# A nanobody against a Streptomyces DUF5133 protein

A methionine at the very start of the target chain marks one edge of the binding site on this DUF5133 domain-containing protein from Streptomyces. The site combined that N-terminal loop with helical surfaces bearing both charged and hydrophobic side chains. The binder was a 112-residue nanobody (VHH). All structures and binding effects described here were computed, and none was measured.

Target sequence: MLLPDRNTVDRLLRQYRAQERTVLARPCDLSARRRFEDTAYTLCVLMGERTAREAVHAAERHLGGSHPASRQALEGLPGA

Starting nanobody: EVQLVESGGGLVQAGGSLRLSCVASGITDSRYAMAWYRQPPGNERDWVATIARETKVYADSVKGRFTVSRDNAKNTLYLQMNSLEPEDTATYYCWDYKSSIWGQGTLVTVSS

Predicted starting complex, target first:
């Protein structure tokens, strides 16, 4: 399967991280939770991974190529 | 079994617009992600756009010019292509992420 370009992956990963922070700051906001879950699903689909954690890792590798030190790995929230 | 049929391709002048359709059999709701890819003559297949639930994402080369959408009642995926350029000339393919199948493609030719 062919991956999206690096700029698209970068923007989606930034959106995922921003929405994760929003969910953590406002745990009772169901609309924020749904948006975060939708973004996590989209990232999983685009990166070909089953979990948000794996998808984030794959996205970071795609953006950094073979240089893991150029971007810190992020611990993702569990899916759903 | 899922089947995908693309249509709407044709010859158009640069600056023009086309709307592509992809009718999917066996897909009944919007939970399934779908995408458009394109293969320029003599080149490899490139990703164009994905719609996943409520999220739409685009390749940089088409952002602002192309819009992906779908009609859940008709099981149809659309690609509205505006401000077409000769570089958009390609066979356009529909892709279903769940079944990992391609449609047969529809040819778009953009003349200068």
């Amino acid at each position: 399967m062919l991956l999206p370009d690096r700029n698209t992956v970068d923007r989606l990963l930034r959106q995922y991280r921003a929405q994760e922070r929003t969910v953590l700051a406002r745990p009772c906001d169901l609309s924020a939770r749904r948006r975060f879950e939708d973004t996590a699903y989209t990232l999983c689909v685009l990166m070909g991974e089953r979990t948000a954690r794996e998808a984030v890792h794959a996205a970071e590798r795609h953006l950094g190529g073979s240089h893991p030190a150029s971007r810190q790995a992020l611990e993702g929230l569990p899916g759903a | 079994e899922v089947q995908l049929v693309e249509s709407g391709g044709g010859l158009v002048q640069a600056g023009g617009s086309l709307r592509l359709s992809c009718v999917a059999s066996g897909i009944t709701d919007s939970r399934y992600a779908m995408a458009w890819y394109r293969q320029p003559p003599g080149n490899e297949r490139d990703w164009v756009a994905t719609i996943a639930r409520e999220t739409k994402v685009y390749a940089d080369s088409v952002k602002g010019r192309f819009t992906v959408s779908r009609d859940n009642a008709k099981n149809t995926l659309y690609l509205q292509m505006n401000s077409l350029e000769p570089e958009d000339t390609a066979t356009y393919y529909c892709w279903d992420y769940k079944s990992s199948i391609w449609g047969q493609g529809t040819l778009v030719t953009v003349s200068s």

Residues are numbered sequentially along each chain, without an antibody numbering scheme. Each mutant was made from, and compared with, the best design up to that point, called the reference.

## CDR3 and CDR1, near the target's Met1 and Val45

W95Y replaced Trp95 at the base of the binder's CDR3. The starting design had no reliable docked structure, so the tryptophan had no known contacts. With this edit, the binder was predicted to bind more strongly, and the mutant became the reference. Tyr95 only grazed the target's Met1. So light a contact hardly explained the gain, though the smaller ring may have let the binder settle against the target.

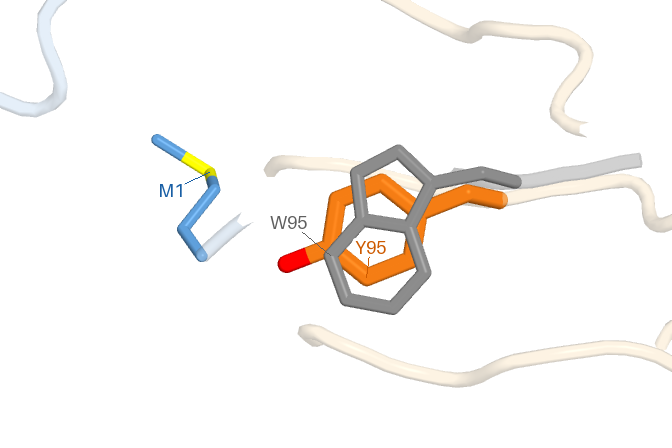
W95Y beside the target's Met1, with the old side chain in gray, the new one in orange and target residues in blue. The close-ups each come from a single predicted structure, whose polar contacts are dashed; the description keeps to bonds found in a majority of the models.

A33V enlarged the binder's Ala33, a CDR1 residue that rested on the target's Val45. Here the edit sharply lowered predicted binding. The model no longer placed the binder with confidence, suggesting that there was no room for a branched side chain.

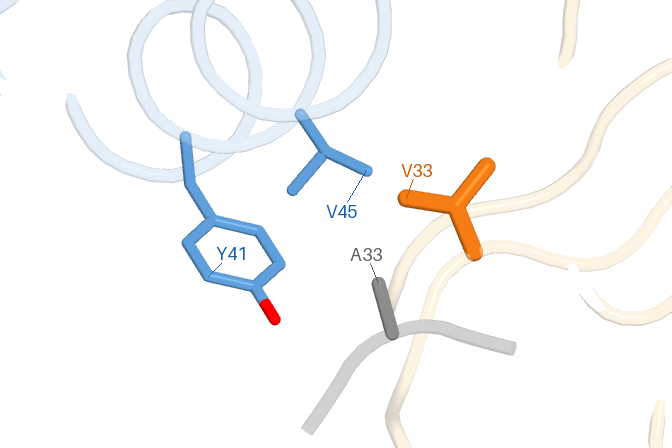
A33V with the target's Tyr41 and Val45.

S100R changed Ser100 in CDR3, which had no persistent contact with the target. As modeled, it appeared to enhance binding, and it was carried forward. Arg100 made no lasting contact either. Elsewhere, the binder's framework residues Arg45 and Asp46 gained hydrogen bonds to the backbone of the target's Met1, while the binder's Glu54 came close to the like charge of the target's Asp38. Any benefit from the arginine was presumably indirect.

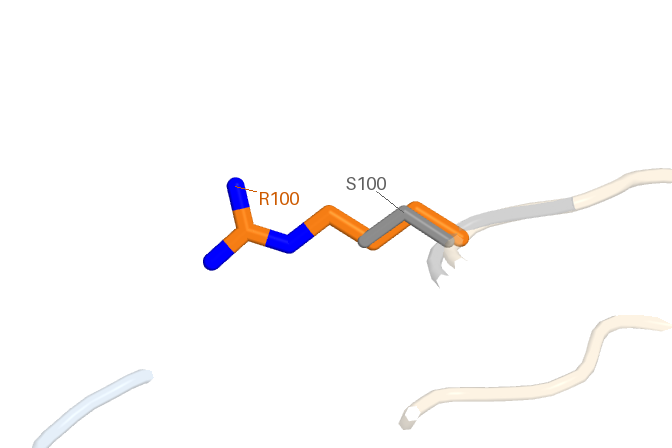
S100R, with no target residue close enough to be drawn.

## The hydrophobic patch at the target's Val45 and Leu46

V57L lengthened Val57 in CDR2, which lay against the target's Leu46. Once it was introduced, the nanobody became a weaker binder in the prediction. Leu57 reached the target's Leu12, Thr42 and Leu46, and the binder's Thr55 gained a hydrogen bond to Thr42, but both hydrogen bonds from Arg45 and Asp46 to Met1 disappeared. The longer side chain may have won its extra contacts by nudging the binder out of position.

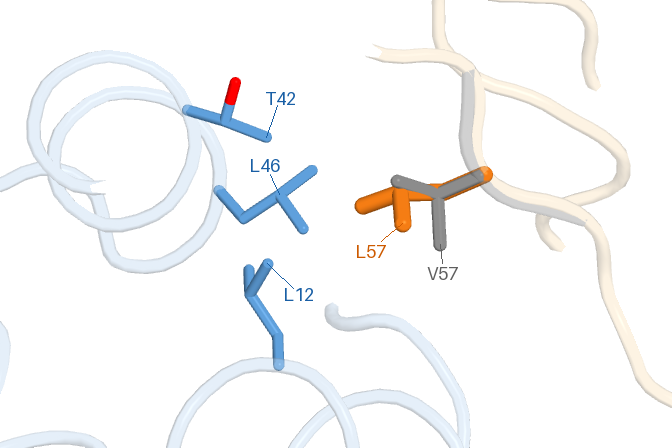
V57L with the target's Leu12, Thr42 and Leu46, the old binder overlaid on the new pose.

A33P put proline in place of the alanine that touched the target's Val45. For this mutant, binding was expected to be far weaker than the reference's. No dependable pose emerged. Proline adds bulk, restricts the backbone and removes its amide hydrogen, any of which could have disturbed a close fit.

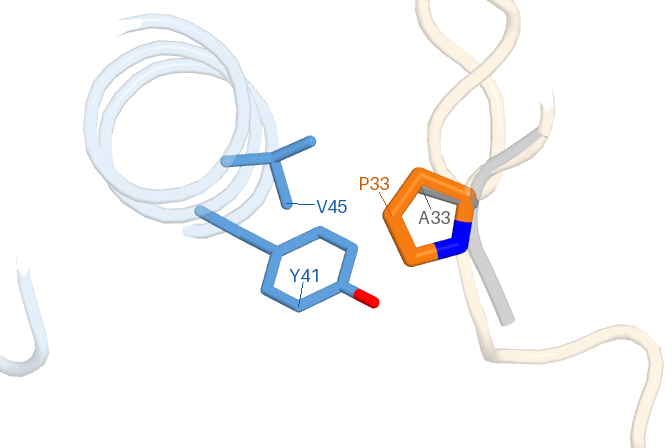
A33P overlaid on the earlier pose, with the target's Tyr41 and Val45.

A33M gave the same alanine, next to the target's Val45, a long, flexible side chain. The binder was now predicted to bind much less readily. Its placement was again uncertain. Since methionine is unbranched and well suited to hydrophobic surfaces, size seemed a likelier problem than branching alone.

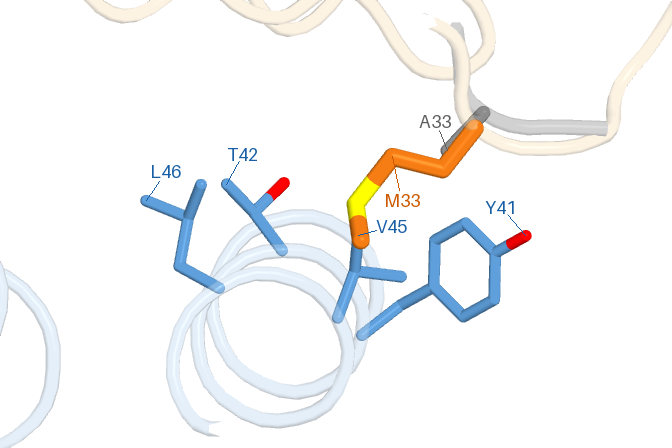
A33M overlaid on the earlier pose, with the target's Tyr41, Thr42, Val45 and Leu46.

V57F swapped the valine on the target's Leu46 for an aromatic ring. Edited this way, the binder was predicted to bind far less strongly. It had no trustworthy pose, consistent with a space that took leucine poorly and a rigid ring worse still.

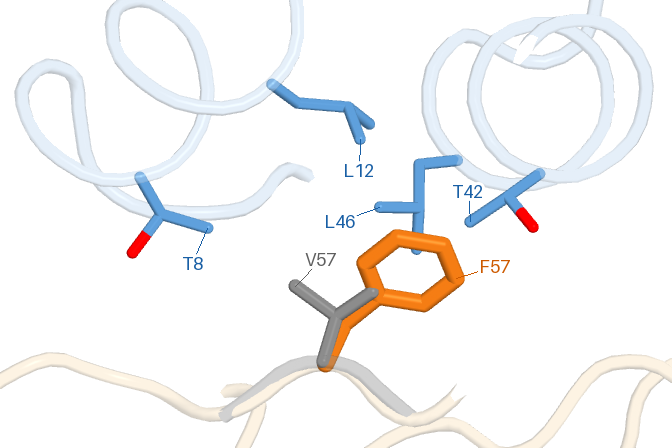
V57F overlaid on the earlier pose, with the target's Thr8, Leu12, Thr42 and Leu46.

V57A trimmed that valine, Leu46's packing partner, to a methyl group. Here the edit lowered computed binding. Ala57 only brushed Leu46. The backbone of the binder's Ala33 gained a hydrogen bond to the target's Tyr41, while the bond between Arg45 and Met1 was lost. Alanine probably underfilled a space that leucine and phenylalanine overfilled.

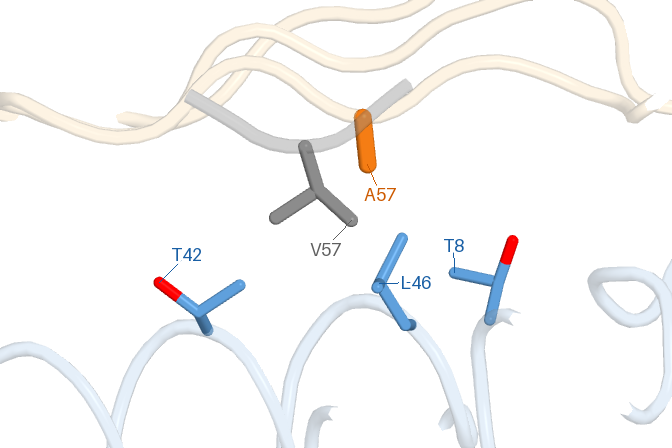
V57A with the target's Thr8, Thr42 and Leu46.

Y97T removed the ring of Tyr97, a CDR3 residue that covered the target's Val45. In the model, it appeared to impair binding severely. The binder could not be docked reliably, perhaps because threonine was too short to cover that hydrophobic surface.

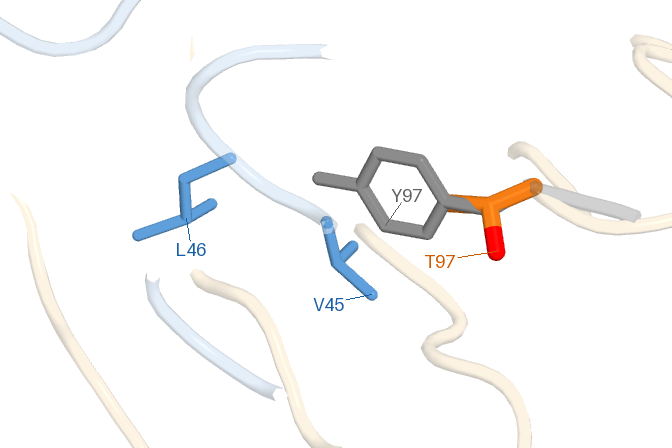
Y97T overlaid on the earlier pose, with the target's Val45 and Leu46.

A33Y placed an aromatic ring where Ala33 met the target's Val45. Once it was in, the nanobody became a much weaker predicted binder. Like valine, proline and methionine, tyrosine left no credible pose, strengthening the inference that this position had room for very little.

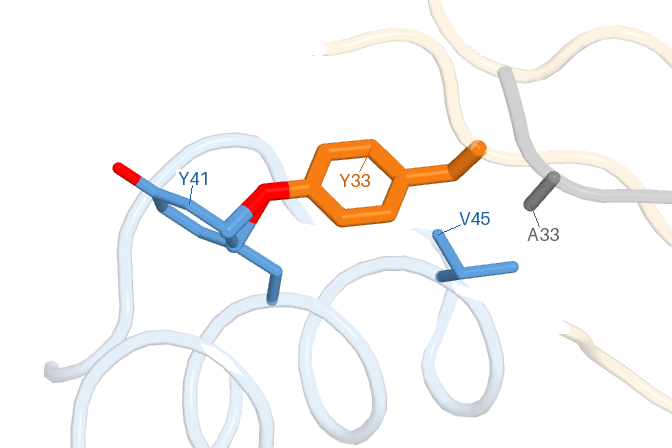
A33Y with the target's Tyr41 and Val45.

## The helix from the target's Arg34 to Val45

E54W replaced Glu54 in CDR2, whose negative charge sat near that of the target's Asp38. For this mutant, we expected stronger binding than the reference's, and it became the new reference. Trp54 lay against the target's Arg34 and Asp38, and the backbones of the binder's Arg53, Trp54 and Thr55 all gained hydrogen bonds to Asp38. Ala33 traded its contact with Val45 for a backbone hydrogen bond to Tyr41. The binder's Arg53 lost a salt bridge with Asp38, and its Tyr37 lost a hydrogen bond to the backbone of the target's Leu2. Removing the repulsion probably let the loop close around Asp38 while the ring added packing, although one edit could not separate the two effects.

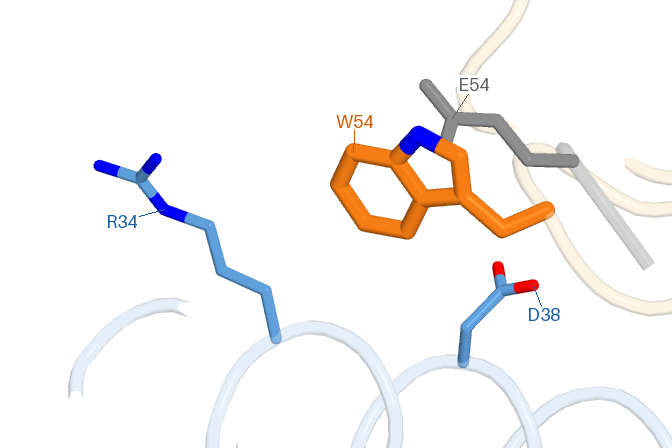
E54W with the target's Arg34 and Asp38.

Y97D put an acid in place of the tyrosine on the target's Val45. The binder was now computed to bind far less readily. No convincing pose remained. Aspartate, like threonine, lacked the ring's reach, and a charge beside a hydrophobic patch was probably an added cost.

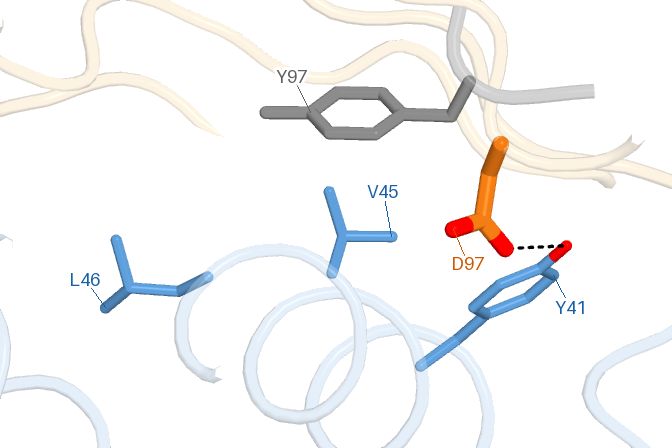
Y97D with the target's Tyr41, Val45 and Leu46.

T55Y changed Thr55 in CDR2, which hydrogen-bonded to the target's Asp38 through both backbone and side chain and also rested on Thr42. With this edit, the binder was predicted to bind much less strongly. The model could not settle on a pose. Tyrosine kept a hydroxyl, but probably held it too far out to serve Asp38, on a ring that crowded the helix.

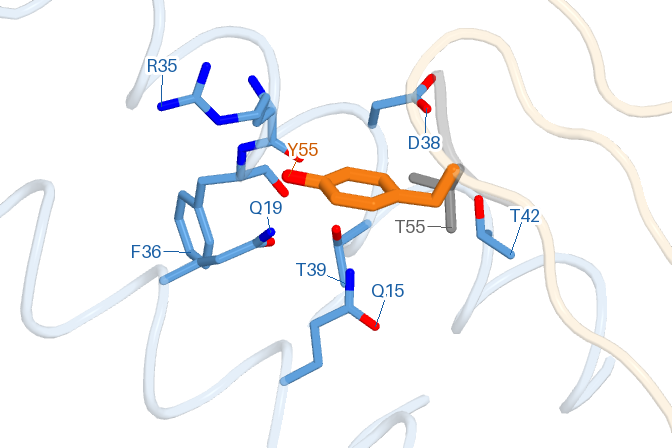
T55Y overlaid on the earlier pose, with nearby target residues including Asp38, Thr39 and Thr42.

R31K exchanged one basic residue for another at CDR1's Arg31, which only skimmed the target's Tyr41. Here predicted binding held about steady, and the reference was kept. Lys31 touched Tyr41 just as lightly, as might be expected of a conservative edit at the rim.

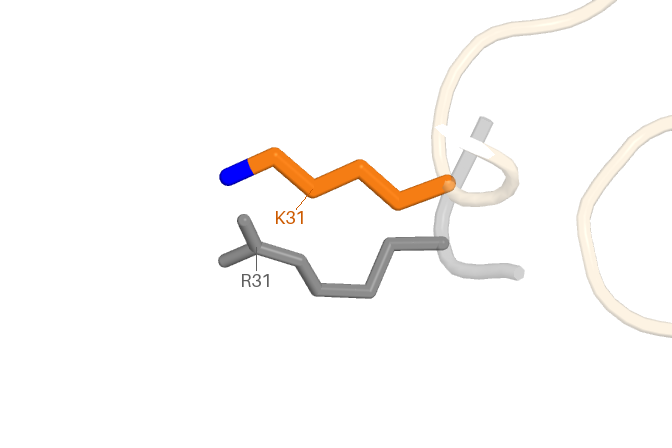
R31K, with no target residue near enough to be shown.

## The CDR2 strands and neighboring CDR1

Y58L replaced Tyr58 in CDR2, whose backbone hydrogen-bonded to the target's Thr8. As modeled, it appeared to leave binding essentially unaffected, and it was not carried forward. Leu58 kept that bond, which needed no particular side chain. The binder's Tyr37 moved from the target's Leu2 to Met1, joined there by Trp102, while Arg45 and Asp46 lost their bonds to Met1. The target's N-terminus thus seemed able to rearrange at little cost.

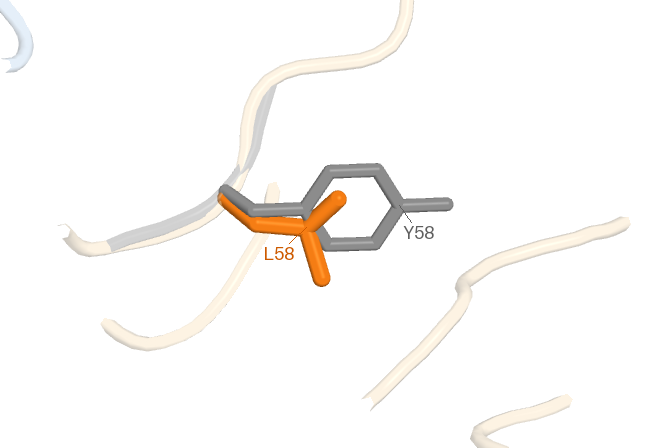
Y58L, with no target residue within drawing range.

T55I substituted another branched residue for the threonine that bonded to the target's Asp38 and touched Thr42. Once it was introduced, the nanobody became a far weaker binder by prediction. Ile55 packed against both residues but made neither hydrogen bond. The binder's Arg53 and Trp54 also lost their backbone bonds to Asp38, and Trp54 left Arg34. New packing of Ala33 on Val45 and Ala52 on Thr42 did not compensate. Together with T55Y, this suggested that a small side chain with a well-placed hydroxyl held the loop on Asp38.

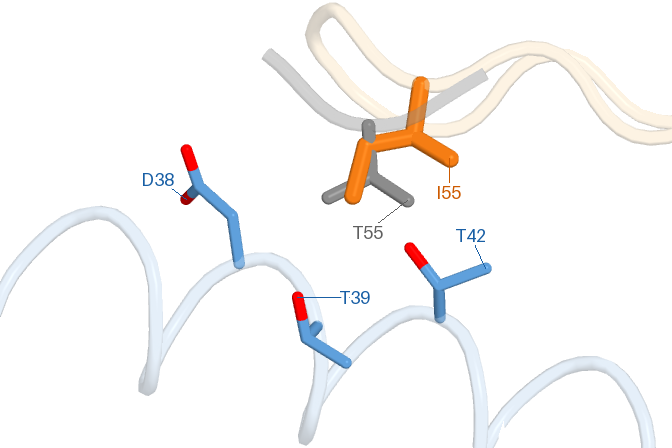
T55I with the target's Asp38, Thr39 and Thr42.

Y32H changed Tyr32 in CDR1, which had only a glancing contact with the target's Tyr41. For this mutant, binding was expected to be weaker than the reference's. His32 made the same faint contact, so the contacts did not explain the loss.

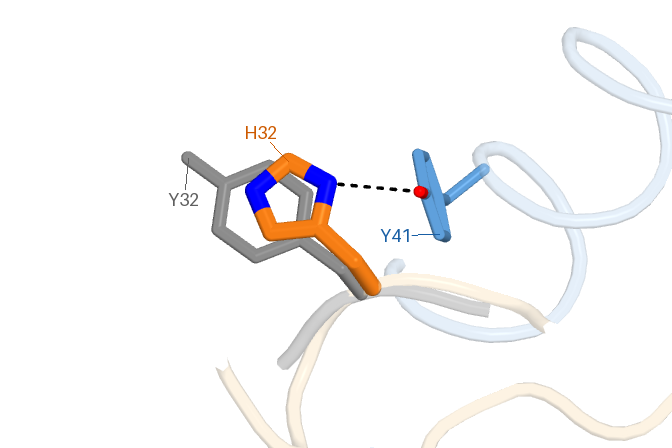
Y32H with the target's Tyr41.

T50L enlarged Thr50 in CDR2, which sat against the target's Leu46. The binder was now predicted to bind less readily. Leu50 touched both Val45 and Leu46, and new hydrogen bonds joined the binder's Thr55 to the target's Thr39 and the backbone of Tyr58 to the target's Arg11. Tyr37 lost Leu2, and Arg45 and Asp46 lost their bonds to Met1. As with V57L, added bulk on this patch may have shifted the whole binder.

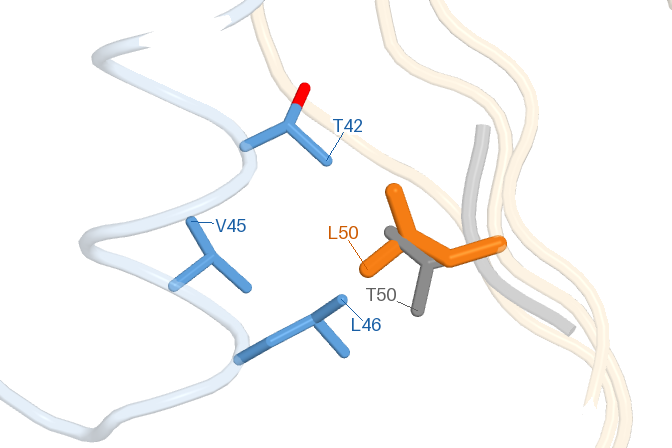
T50L with the target's Thr42, Val45 and Leu46.

## What the predictions favor at this site

The best design overall was W95Y/S100R/E54W. It was predicted to bind far better than the starting nanobody, and its interface was modeled with confidence.

Final nanobody: EVQLVESGGGLVQAGGSLRLSCVASGITDSRYAMAWYRQPPGNERDWVATIARWTKVYADSVKGRFTVSRDNAKNTLYLQMNSLEPEDTATYYCYDYKSRIWGQGTLVTVSS

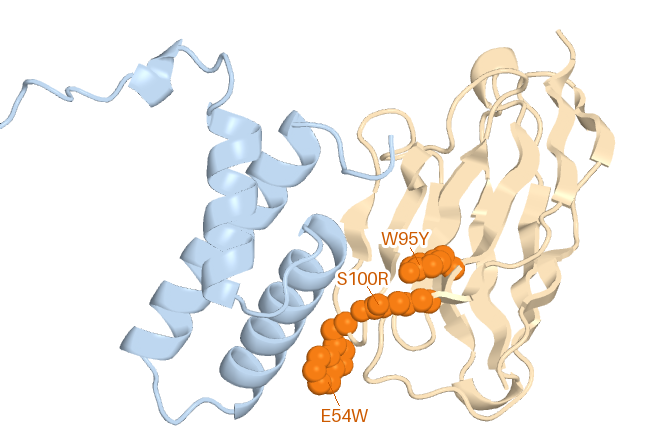
The whole final complex, with the target in pale blue, the binder in pale orange and the side chains that differ from the start as orange spheres.

At the target's Asp38, the predictions favored a CDR2 loop offering backbone hydrogen bonds from binder positions 53 to 55. Threonine suited position 55, and tryptophan at 54 covered the target's Arg34 and Asp38.

Along the target's Tyr41, Val45 and Leu46, they favored a close fit: alanine at binder position 33, threonine at 50, valine at 57 and a tyrosine ring at 97. Tyr95 and Arg100 helped despite little or no direct contact, while Tyr32 was preferred to histidine for unclear reasons. Positions 31 and 58 each tolerated the one edit tried.

The binder's framework completed the modeled interface, though these positions were never edited. Tyr37, Arg45, Asp46 and Trp47 held the target's N-terminal loop, Trp47 also reached Thr8 and Leu46, and Asp60 formed a salt bridge with the target's Arg11.

The predictions argued against an acid at binder position 54, extra bulk at 33, 50 or 57, a smaller side chain at 57, a short polar one at 97, and any replacement at 55 that took the hydroxyl away from the target's Asp38.